# Shaping a minibinder against the ribonuclease P protein component

An arginine projects from a strand of our target, the protein component of ribonuclease P, its positive charge set near the hydrophobic side chains of a valine and a leucine. More arginines and lysines surround it. We follow a 92-residue helical minibinder as substitutions change its fit to this surface. Every structure and binding effect here is inferred by computation rather than observed.

Target sequence: MLPAPHRLRDAGQYRAVLRNRRSGRAGGSLLVVQMIDADASGLAHPERVGPRVGFVVSKAVGNAVVRSRTKRVLRHLVRDELPRLDPSLDIVVRANPAIAGAGTDAVRAELQRMLTKAHKRIRTDDGVPRETASAGAER

Starting binder: EKEYSEEELELINVIVLMEVLMDDEFDEFKEWYEKNTGKPISYFDSFTPEGIKAYFEFRESQGLPDELGSASDYSEEELEKMSKLFQILLSQ

Computed backbone of the complex, before any changes:
Amino acid sequence: MLPAPHRLRDAGQYRAVLRNRRSGRAGGSLLVVQMIDADASGLAHPERVGPRVGFVVSKAVGNAVVRSRTKRVLRHLVRDELPRLDPSLDIVVRANPAIAGAGTDAVRAELQRMLTKAHKRIRTDDGVPRETASAGAER
Amino acid sequence: EKEYSEEELELINVIVLMEVLMDDEFDEFKEWYEKNTGKPISYFDSFTPEGIKAYFEFRESQGLPDELGSASDYSEEELEKMSKLFQILLSQ
């Protein structure tokens, strides 16, 4: 279960990630990750307790049961990643339709890779992609 | 993964934000659409050019937060492009 303080709660928070030109984005066959660094965006938030994650699971992924399970799996996998994520990040994870047929290990591996790649792609105020510890850890 | 231009990414992100909003709003939008046009609409038909325009009008008519902007912010050409991009996203 992803704790509530680590969830994006409303459309405004999703919009802040999705419509930000400095966002880092990376995707594969199963999912796409897009993220911003709220501190680098100049929007410090005093109530922030750590990274926040929202999920987009299109109806193309399947029926309500399949989508609910997909969201639950993704929340679980992201919770396992929280300790390694910068606390200032706001993250949107979008499930591609192929995720419905994927095993959890494949989803975890892609999630880890996409989180690392998206983080490196966050743009700073001068437009330079963020250079983080090499994403080679866990590769 | 397919490479998208900056313009295409902006339109894709509008579509994704629409998906976020529709997760909670589709049933109300569907009822509003039938009342105002006399025609049914499915979730996937909401991403046709007519559907996208109607959804923006629905949100405006309900006084909902200005998360997507106004229907008048988009030309018919942009609505067509968004609809085509949605179809591409479905096929991934």
């Amino acid at each position: 279960m992803l704790p509530a303080p680590h969830r994006l709660r409303d459309a405004g928070q999703y919009r802040a990630v999705l419509r930000n030109r400095r966002s880092g984005r990376a995707g594969g066959s199963l999912l796409v990750v897009q993220m911003i660094d709220a501190d680098a965006s100049g929007l410090a938030h005093p109530e922030r307790v750590g990274p926040r994650v929202g999920f987009v699971v299109s109806k193309a992924v399947g029926n309500a049961v399949v989508r609910s399970r997909t969201k639950r799996v993704l929340r679980h996998l992201v919770r396992d990643e929280l300790p390694r994520l910068d606390p200032s990040l706001d993250i949107v994870v979008r499930a591609n339709p192929a995720i419905a047929g994927a095993g959890t290990d494949a989803v975890r591996a892609e999630l880890q890779r996409m989180l690392t790649k998206a983080h490196k792609r966050i743009r700073t105020d001068d437009g330079v992609p963020r250079e983080t510890a090499s994403a080679g850890a866990e590769r | 993964e397919k490479e998208y231009s900056e313009e295409e990414l902006e339109l894709i992100n509008v579509i994704v934000l629409m998906e976020v909003l529709m997760d909670d709003e589709f049933d109300e939008f569907k009822e509003w659409y039938e009342k105002n046009t006399g025609k049914p609409i499915s979730y996937f038909d909401s991403f046709t050019p007519e559907g996208i325009k109607a959804y923006f009008e629905f949100r405006e008519s309900q006084g909902l937060p200005d998360e997507l902007g106004s229907a008048s912010d988009y030309s018919e050409e942009e609505l067509e492009k968004m609809s085509k991009l949605f179809q591409i996203l479905l096929s991934q």

That arginine is the target's R94. Substitutions always refer to the binder, and each variant is built on and compared with the baseline, the best design so far.

## Helices 1 and 2

We begin with L9F+E10L in helix 1, where the binder's L9 rests against target R25 and E10 has no steady partner. Modeling suggests that the binder loses affinity. The variant cannot be placed reliably on the target, so neither substitution can be singled out, and the starting design remains the baseline.

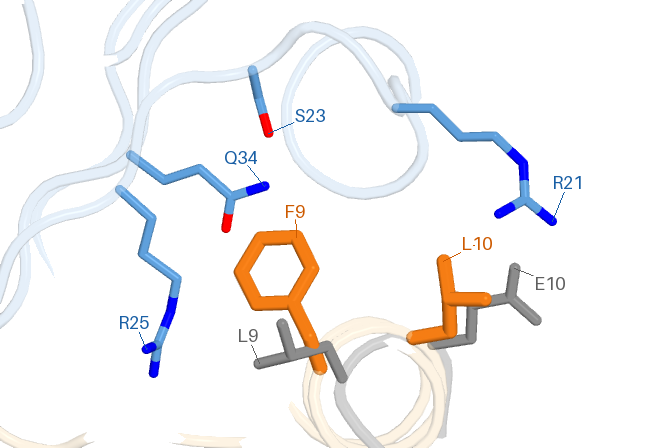
L9F+E10L near target R21, S23, R25 and Q34, with old side chains in gray, new ones in orange and target residues in blue. The close-ups each come from a single predicted structure, whose polar contacts are dashed; some don't hold up in repeat predictions, and the text doesn't count them.

Y43F removes the hydroxyl from a helix 2 tyrosine that lies against target K59. The interface is predicted to become much weaker. No dependable binding geometry emerges. The tyrosine shows no hydrogen bond to the target, so its contacts do not explain why the hydroxyl matters.

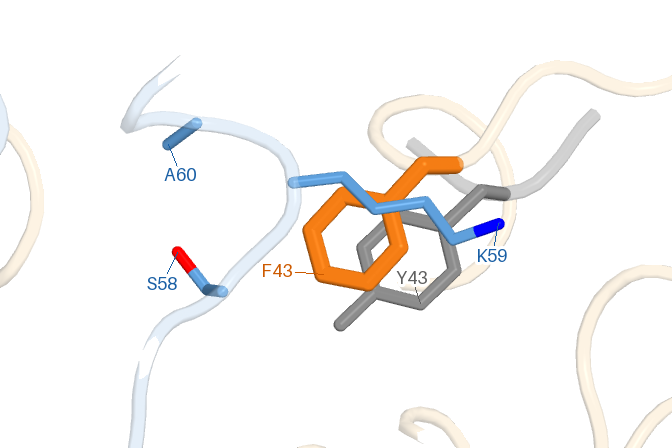
Y43F near target S58, K59 and A60.

E19Q neutralizes a helix 1 glutamate that forms a salt bridge with target R94 and a hydrogen bond with target S58. The modeled complex appears far less stable, and its arrangement is uncertain. Glutamine keeps the length of glutamate, which suggests that the missing charge is responsible.

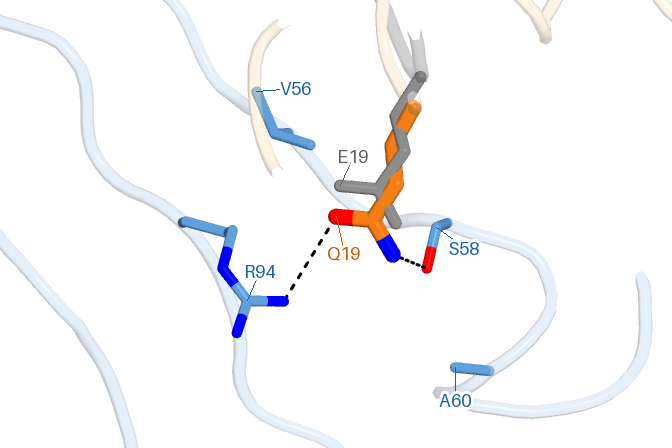
E19Q near target V56, S58, A60 and R94.

V14A+L21K changes two helix 1 residues: V14 grazes target R19, and L21 sits against target A11. Predicted engagement of the target wanes sharply, and the binder finds no convincing placement. Alanine shortens the reach toward R19, while lysine brings positive charge to a hydrophobic contact on a basic protein. Either could contribute.

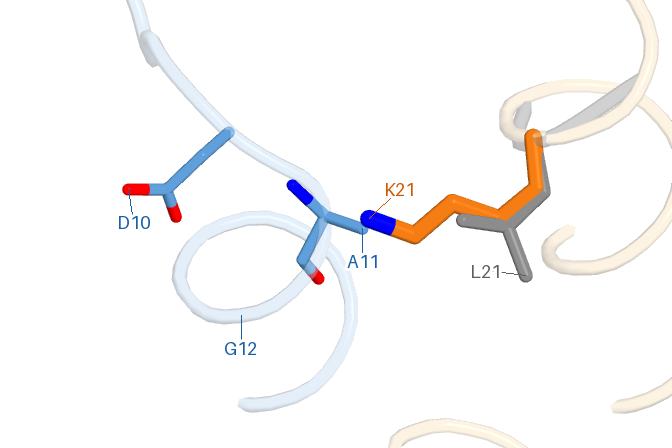
L21K near target D10, A11 and G12, with the variant superimposed on the baseline's pose.

## Helix 1 and its surroundings

V14I adds a carbon to the same valine at the edge of target R19. Modeling suggests that the binder gains affinity. Isoleucine now lies firmly against R19, probably because it reaches the hydrocarbon stem that an arginine offers below its charged tip. V14I joins the baseline.

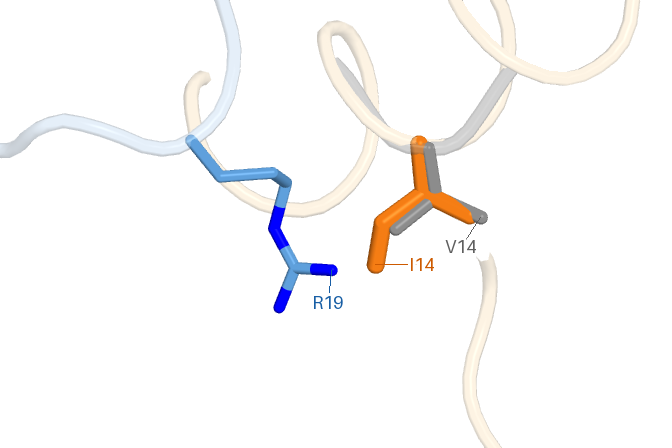
V14I beside target R19.

L9W puts a larger, aromatic side chain in place of the leucine touching target R25. The interface is expected to become much stronger. Tryptophan covers target R25, V32 and Q34. Meanwhile the binder's E1 and E6 gain salt bridges to target K117 and R25 respectively, and its N13 hydrogen-bonds to target Q34. The broad indole ring seems to fill space that leucine leaves open and to settle its neighbors. Aromaticity alone may not suffice, given L9F+E10L, although that pair is confounded. L9W is carried forward.

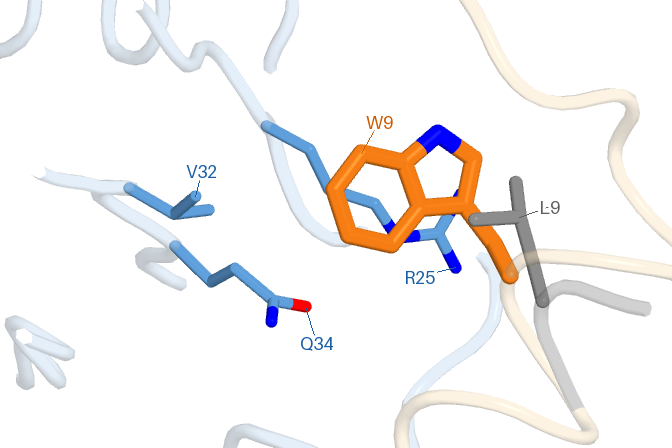
L9W beside target R25, V32 and Q34.

W9Q replaces that ring, spread over target R25, V32 and Q34, with a slim polar side chain. The predicted complex appears far less stable. Glutamine touches and hydrogen-bonds to R25 but reaches neither V32 nor Q34, and the binder's E6–R25 and N13–Q34 links to the target disappear. A new salt bridge from binder D23 to target K71 does not compensate. Broad coverage seems worth more here than a hydrogen bond.

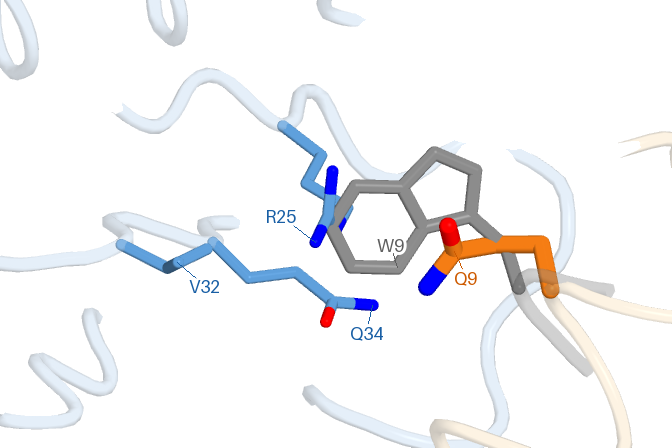
W9Q beside target R25, V32 and Q34.

## The chain ends and other contacts

E1Q+Y43Q alters the N-terminal glutamate, which pairs with target K117, and the tyrosine against target K59. Computed engagement falls steeply, with no trustworthy model of the complex. A charge and a ring go together, so we cannot apportion the loss, though position 43 has already proved sensitive.

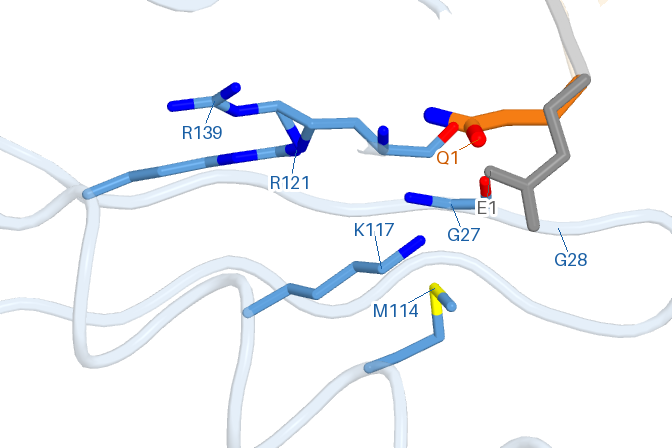
E1Q near target G27, G28, M114, K117 and R121, with the variant superimposed on the baseline's pose.

Q92S shortens the C-terminal residue, which touches target N96 and shares a backbone hydrogen bond with target A98. Modeling suggests a loss of affinity. Serine keeps both contacts and adds target S29. Farther away, the binder's N-terminus gains contacts, but its W9 leaves target Q34 and its F44 leaves target K59. The cost may lie in this wider shift.

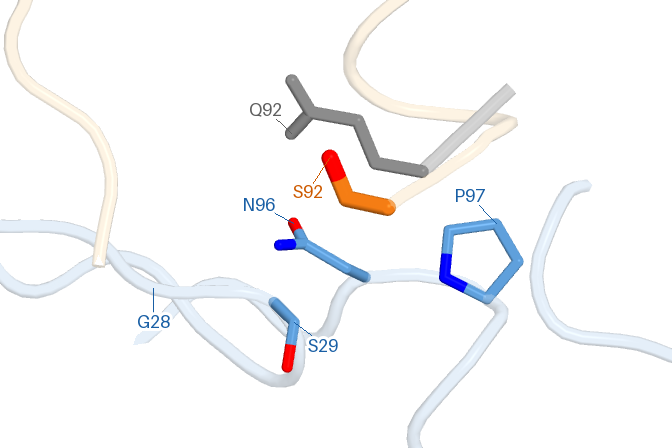
Q92S near target G28, S29, N96 and P97.

L17Y+Q92W enlarges both the helix 1 leucine against target R15 and L18 and the glutamine beside target N96 and A98. The interface is predicted to weaken greatly. Tyrosine keeps the leucine's partners and adds target A11, while tryptophan trades N96 and the A98 hydrogen bond for target G28 and S29. The W9–Q34 and F44–K59 contacts vanish again. Either ring might be pushing the binder out of register.

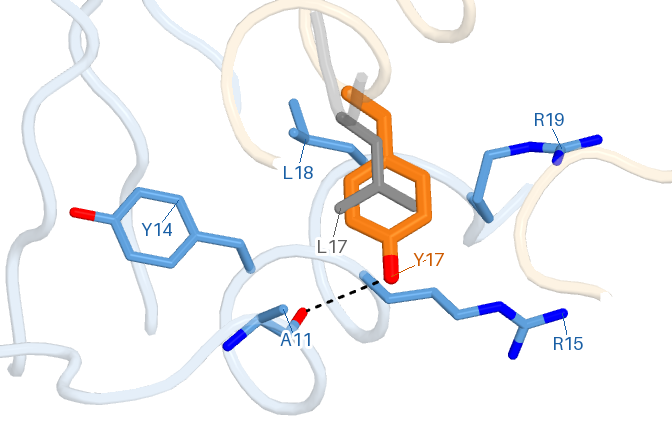
L17Y near target A11, Y14, R15, L18 and R19.

L89F changes a helix 4 leucine that leans on target R94. The modeled complex appears less stable. Phenylalanine still meets R94, but the binder's W9, F44 and Q92 lose target Q34, K59 and N96 respectively. Despite some gains near the N-terminus, the extra bulk seems to disturb the fit.

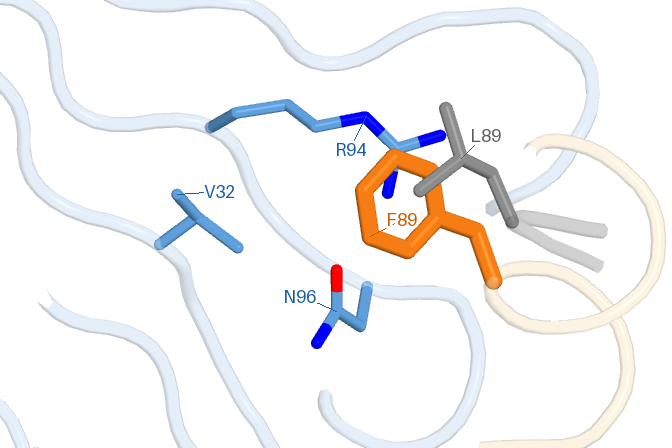
L89F near target V32, R94 and N96.

## The face of helix 1 and the flanking segments

W9E+V16I changes the tryptophan over target R25, V32 and Q34 and the valine nestled among target L18, V56 and R94. Predicted engagement wanes markedly. Isoleucine keeps the valine's partners, but glutamate only brushes R25. The binder's E6 loses its salt bridges and its N13 loses target Q34, while new bridges form to target R19 and K71. The resemblance to W9Q points toward the missing ring, though V16I is not tested alone.

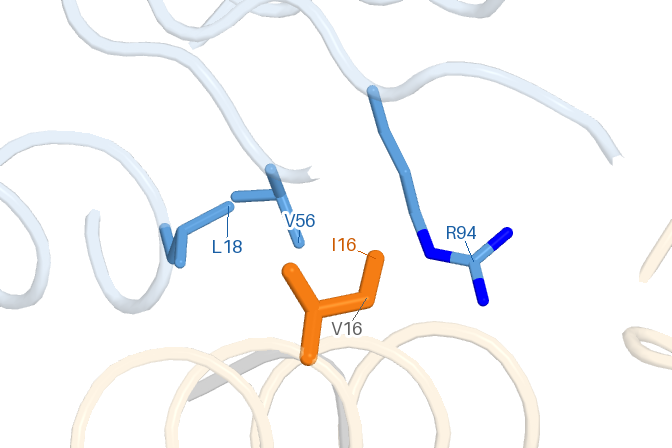
V16I among target L18, V56 and R94.

E6L+V16L replaces a helix 1 glutamate bridging target R25 and R123, along with the valine against target L18, V56 and R94. Modeling suggests a large loss of affinity. The binder's L6 scarcely reaches R25, and its L16 no longer meets V56. Lost charge pairing and a poorer hydrophobic fit are both plausible causes.

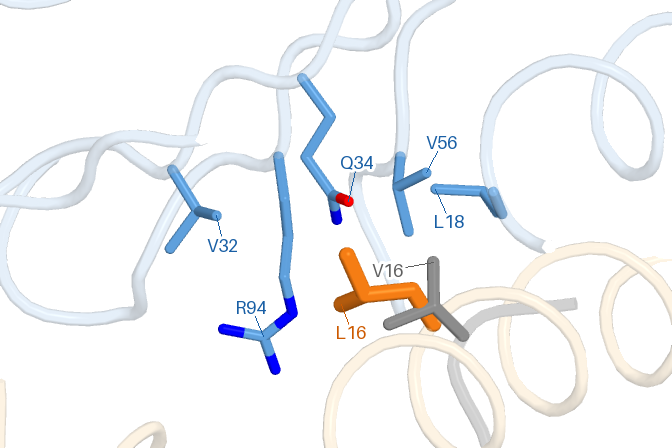
V16L near target L18, V32, Q34, V56 and R94.

E3D shortens a loop glutamate that only skims target R121 and A135. The interface is expected to become much weaker. Aspartate has no steady partner, and the binder's W9 loses target Q34 while its first residues gain contacts. These modest changes do not explain so large an effect.

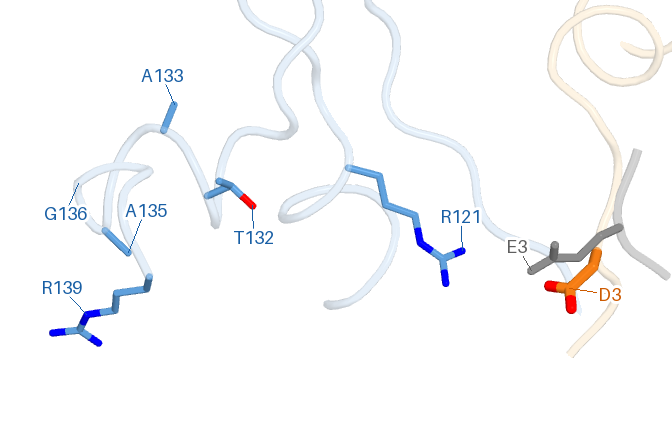
E3D near target R121, T132, A133, A135, G136 and R139.

Y43P substitutes proline for the helix 2 tyrosine on target K59. The predicted complex appears far less stable. Proline touches target K59 and A60, but the binder's neighboring F44 loses K59. Proline lacks an amide hydrogen and may distort the helix. Since phenylalanine also fares poorly here, the preference seems to be for tyrosine specifically.

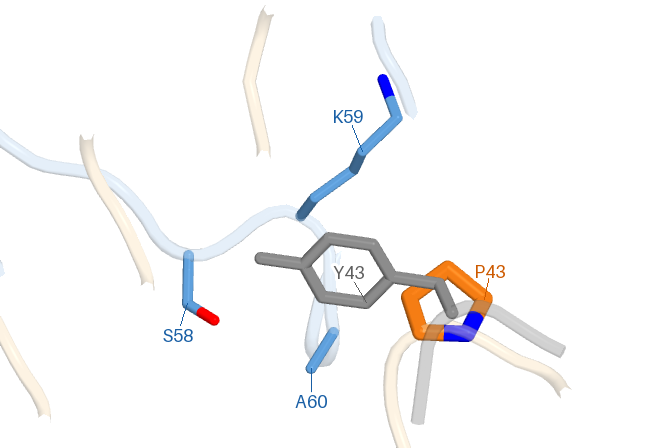
Y43P near target S58, K59 and A60.

E19I makes a hydrophobic residue of the glutamate that, in this baseline, touches target V56, hydrogen-bonds to S58 and pairs with R94. Computed engagement drops sharply. Isoleucine retains only a nonpolar contact with S58. The binder's W9 also slips off target V32 and Q34, and its E1 releases target K117. As with glutamine, R94 loses its countercharge, which may help position the whole helix.

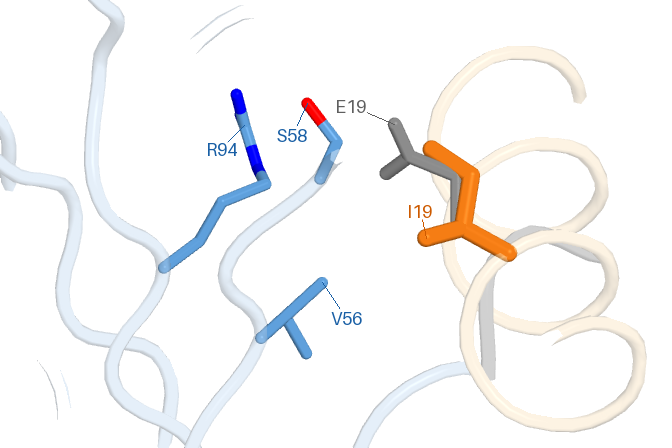
E19I near target V56, S58 and R94.

K2I+E67Y changes two loop residues: K2 has no steady partner, and E67 lies against target R15 in a salt bridge. Modeling suggests a gain in affinity. Isoleucine settles against target G27 and G28, with a backbone hydrogen bond to G27. Tyrosine covers target A11, G12 and R15, with backbone-mediated hydrogen bonds to R15 and R19. The binder's L17 and V20 also gain target Y14 and A11 respectively. Glycines leave shallow surfaces that larger side chains can cover, which may outweigh the lost salt bridge. Neither substitution is isolated, and both enter the baseline.

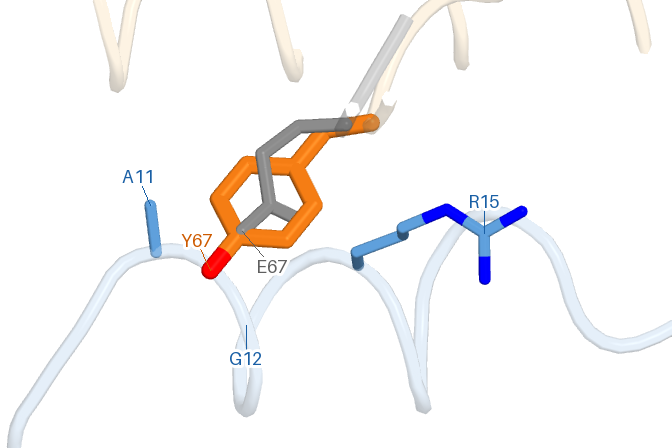
E67Y near target A11, G12 and R15.

E19D keeps the charge but shortens the side chain paired with target R94. The interface is predicted to become much weaker. Aspartate makes no steady contact, and the binder's W9, V20 and F44 lose target Q34, A11 and K59 respectively. Together with E19Q and E19I, this suggests that the position needs both charge and reach.

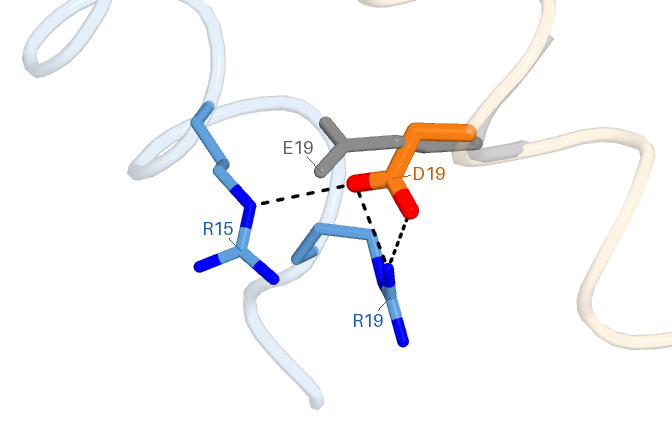
E19D with target R15 and R19, showing the baseline binder superimposed on the variant's pose.

## The whole interface

The best design overall carries K2I+L9W+I14 in its N-terminal region, the last arising from V14I, together with E67Y. It is predicted to bind far better than the starting design, and its interface is modeled with confidence.

Final binder: EIEYSEEEWELINIIVLMEVLMDDEFDEFKEWYEKNTGKPISYFDSFTPEGIKAYFEFRESQGLPDYLGSASDYSEEELEKMSKLFQILLSQ

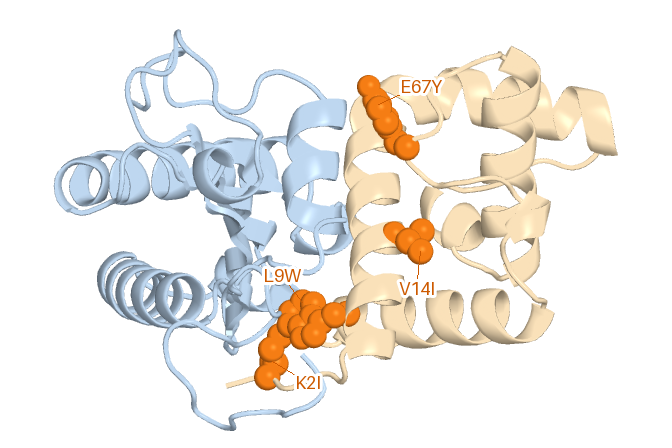
The final complex, with the target in pale blue, the binder in pale orange and side chains that differ from the start as orange spheres.

The predictions favor a binder whose first helix carries most of the interface. They call for tryptophan at 9 over target R25, V32 and Q34, isoleucine at 14 against target R19, and a full-length glutamate at 19 reaching target R94. The binder's V16, L17, V20 and L21 form a hydrophobic face against target A11, Y14, L18 and V56, while its N13 supplies hydrogen bonds to target L18 and Q34.

Around that helix, the models favor tyrosine at 43 beside F44 on target K59, leucine at 89, glutamine at 92, and the I2 and Y67 pair covering the target's glycine-containing patches. The binder's glutamates at 1 and 6 meet the target's basic rim, and glutamate is preferred to aspartate at 3.

They disfavor shortening or neutralizing E19, slim polar residues at 9, replacing Y43 and adding bulk at 89. Although this target is rich in positive charge, acidic residues appear useful only where they reach a partner, and some of its arginines seem better met by a well-fitted hydrophobic or aromatic side chain.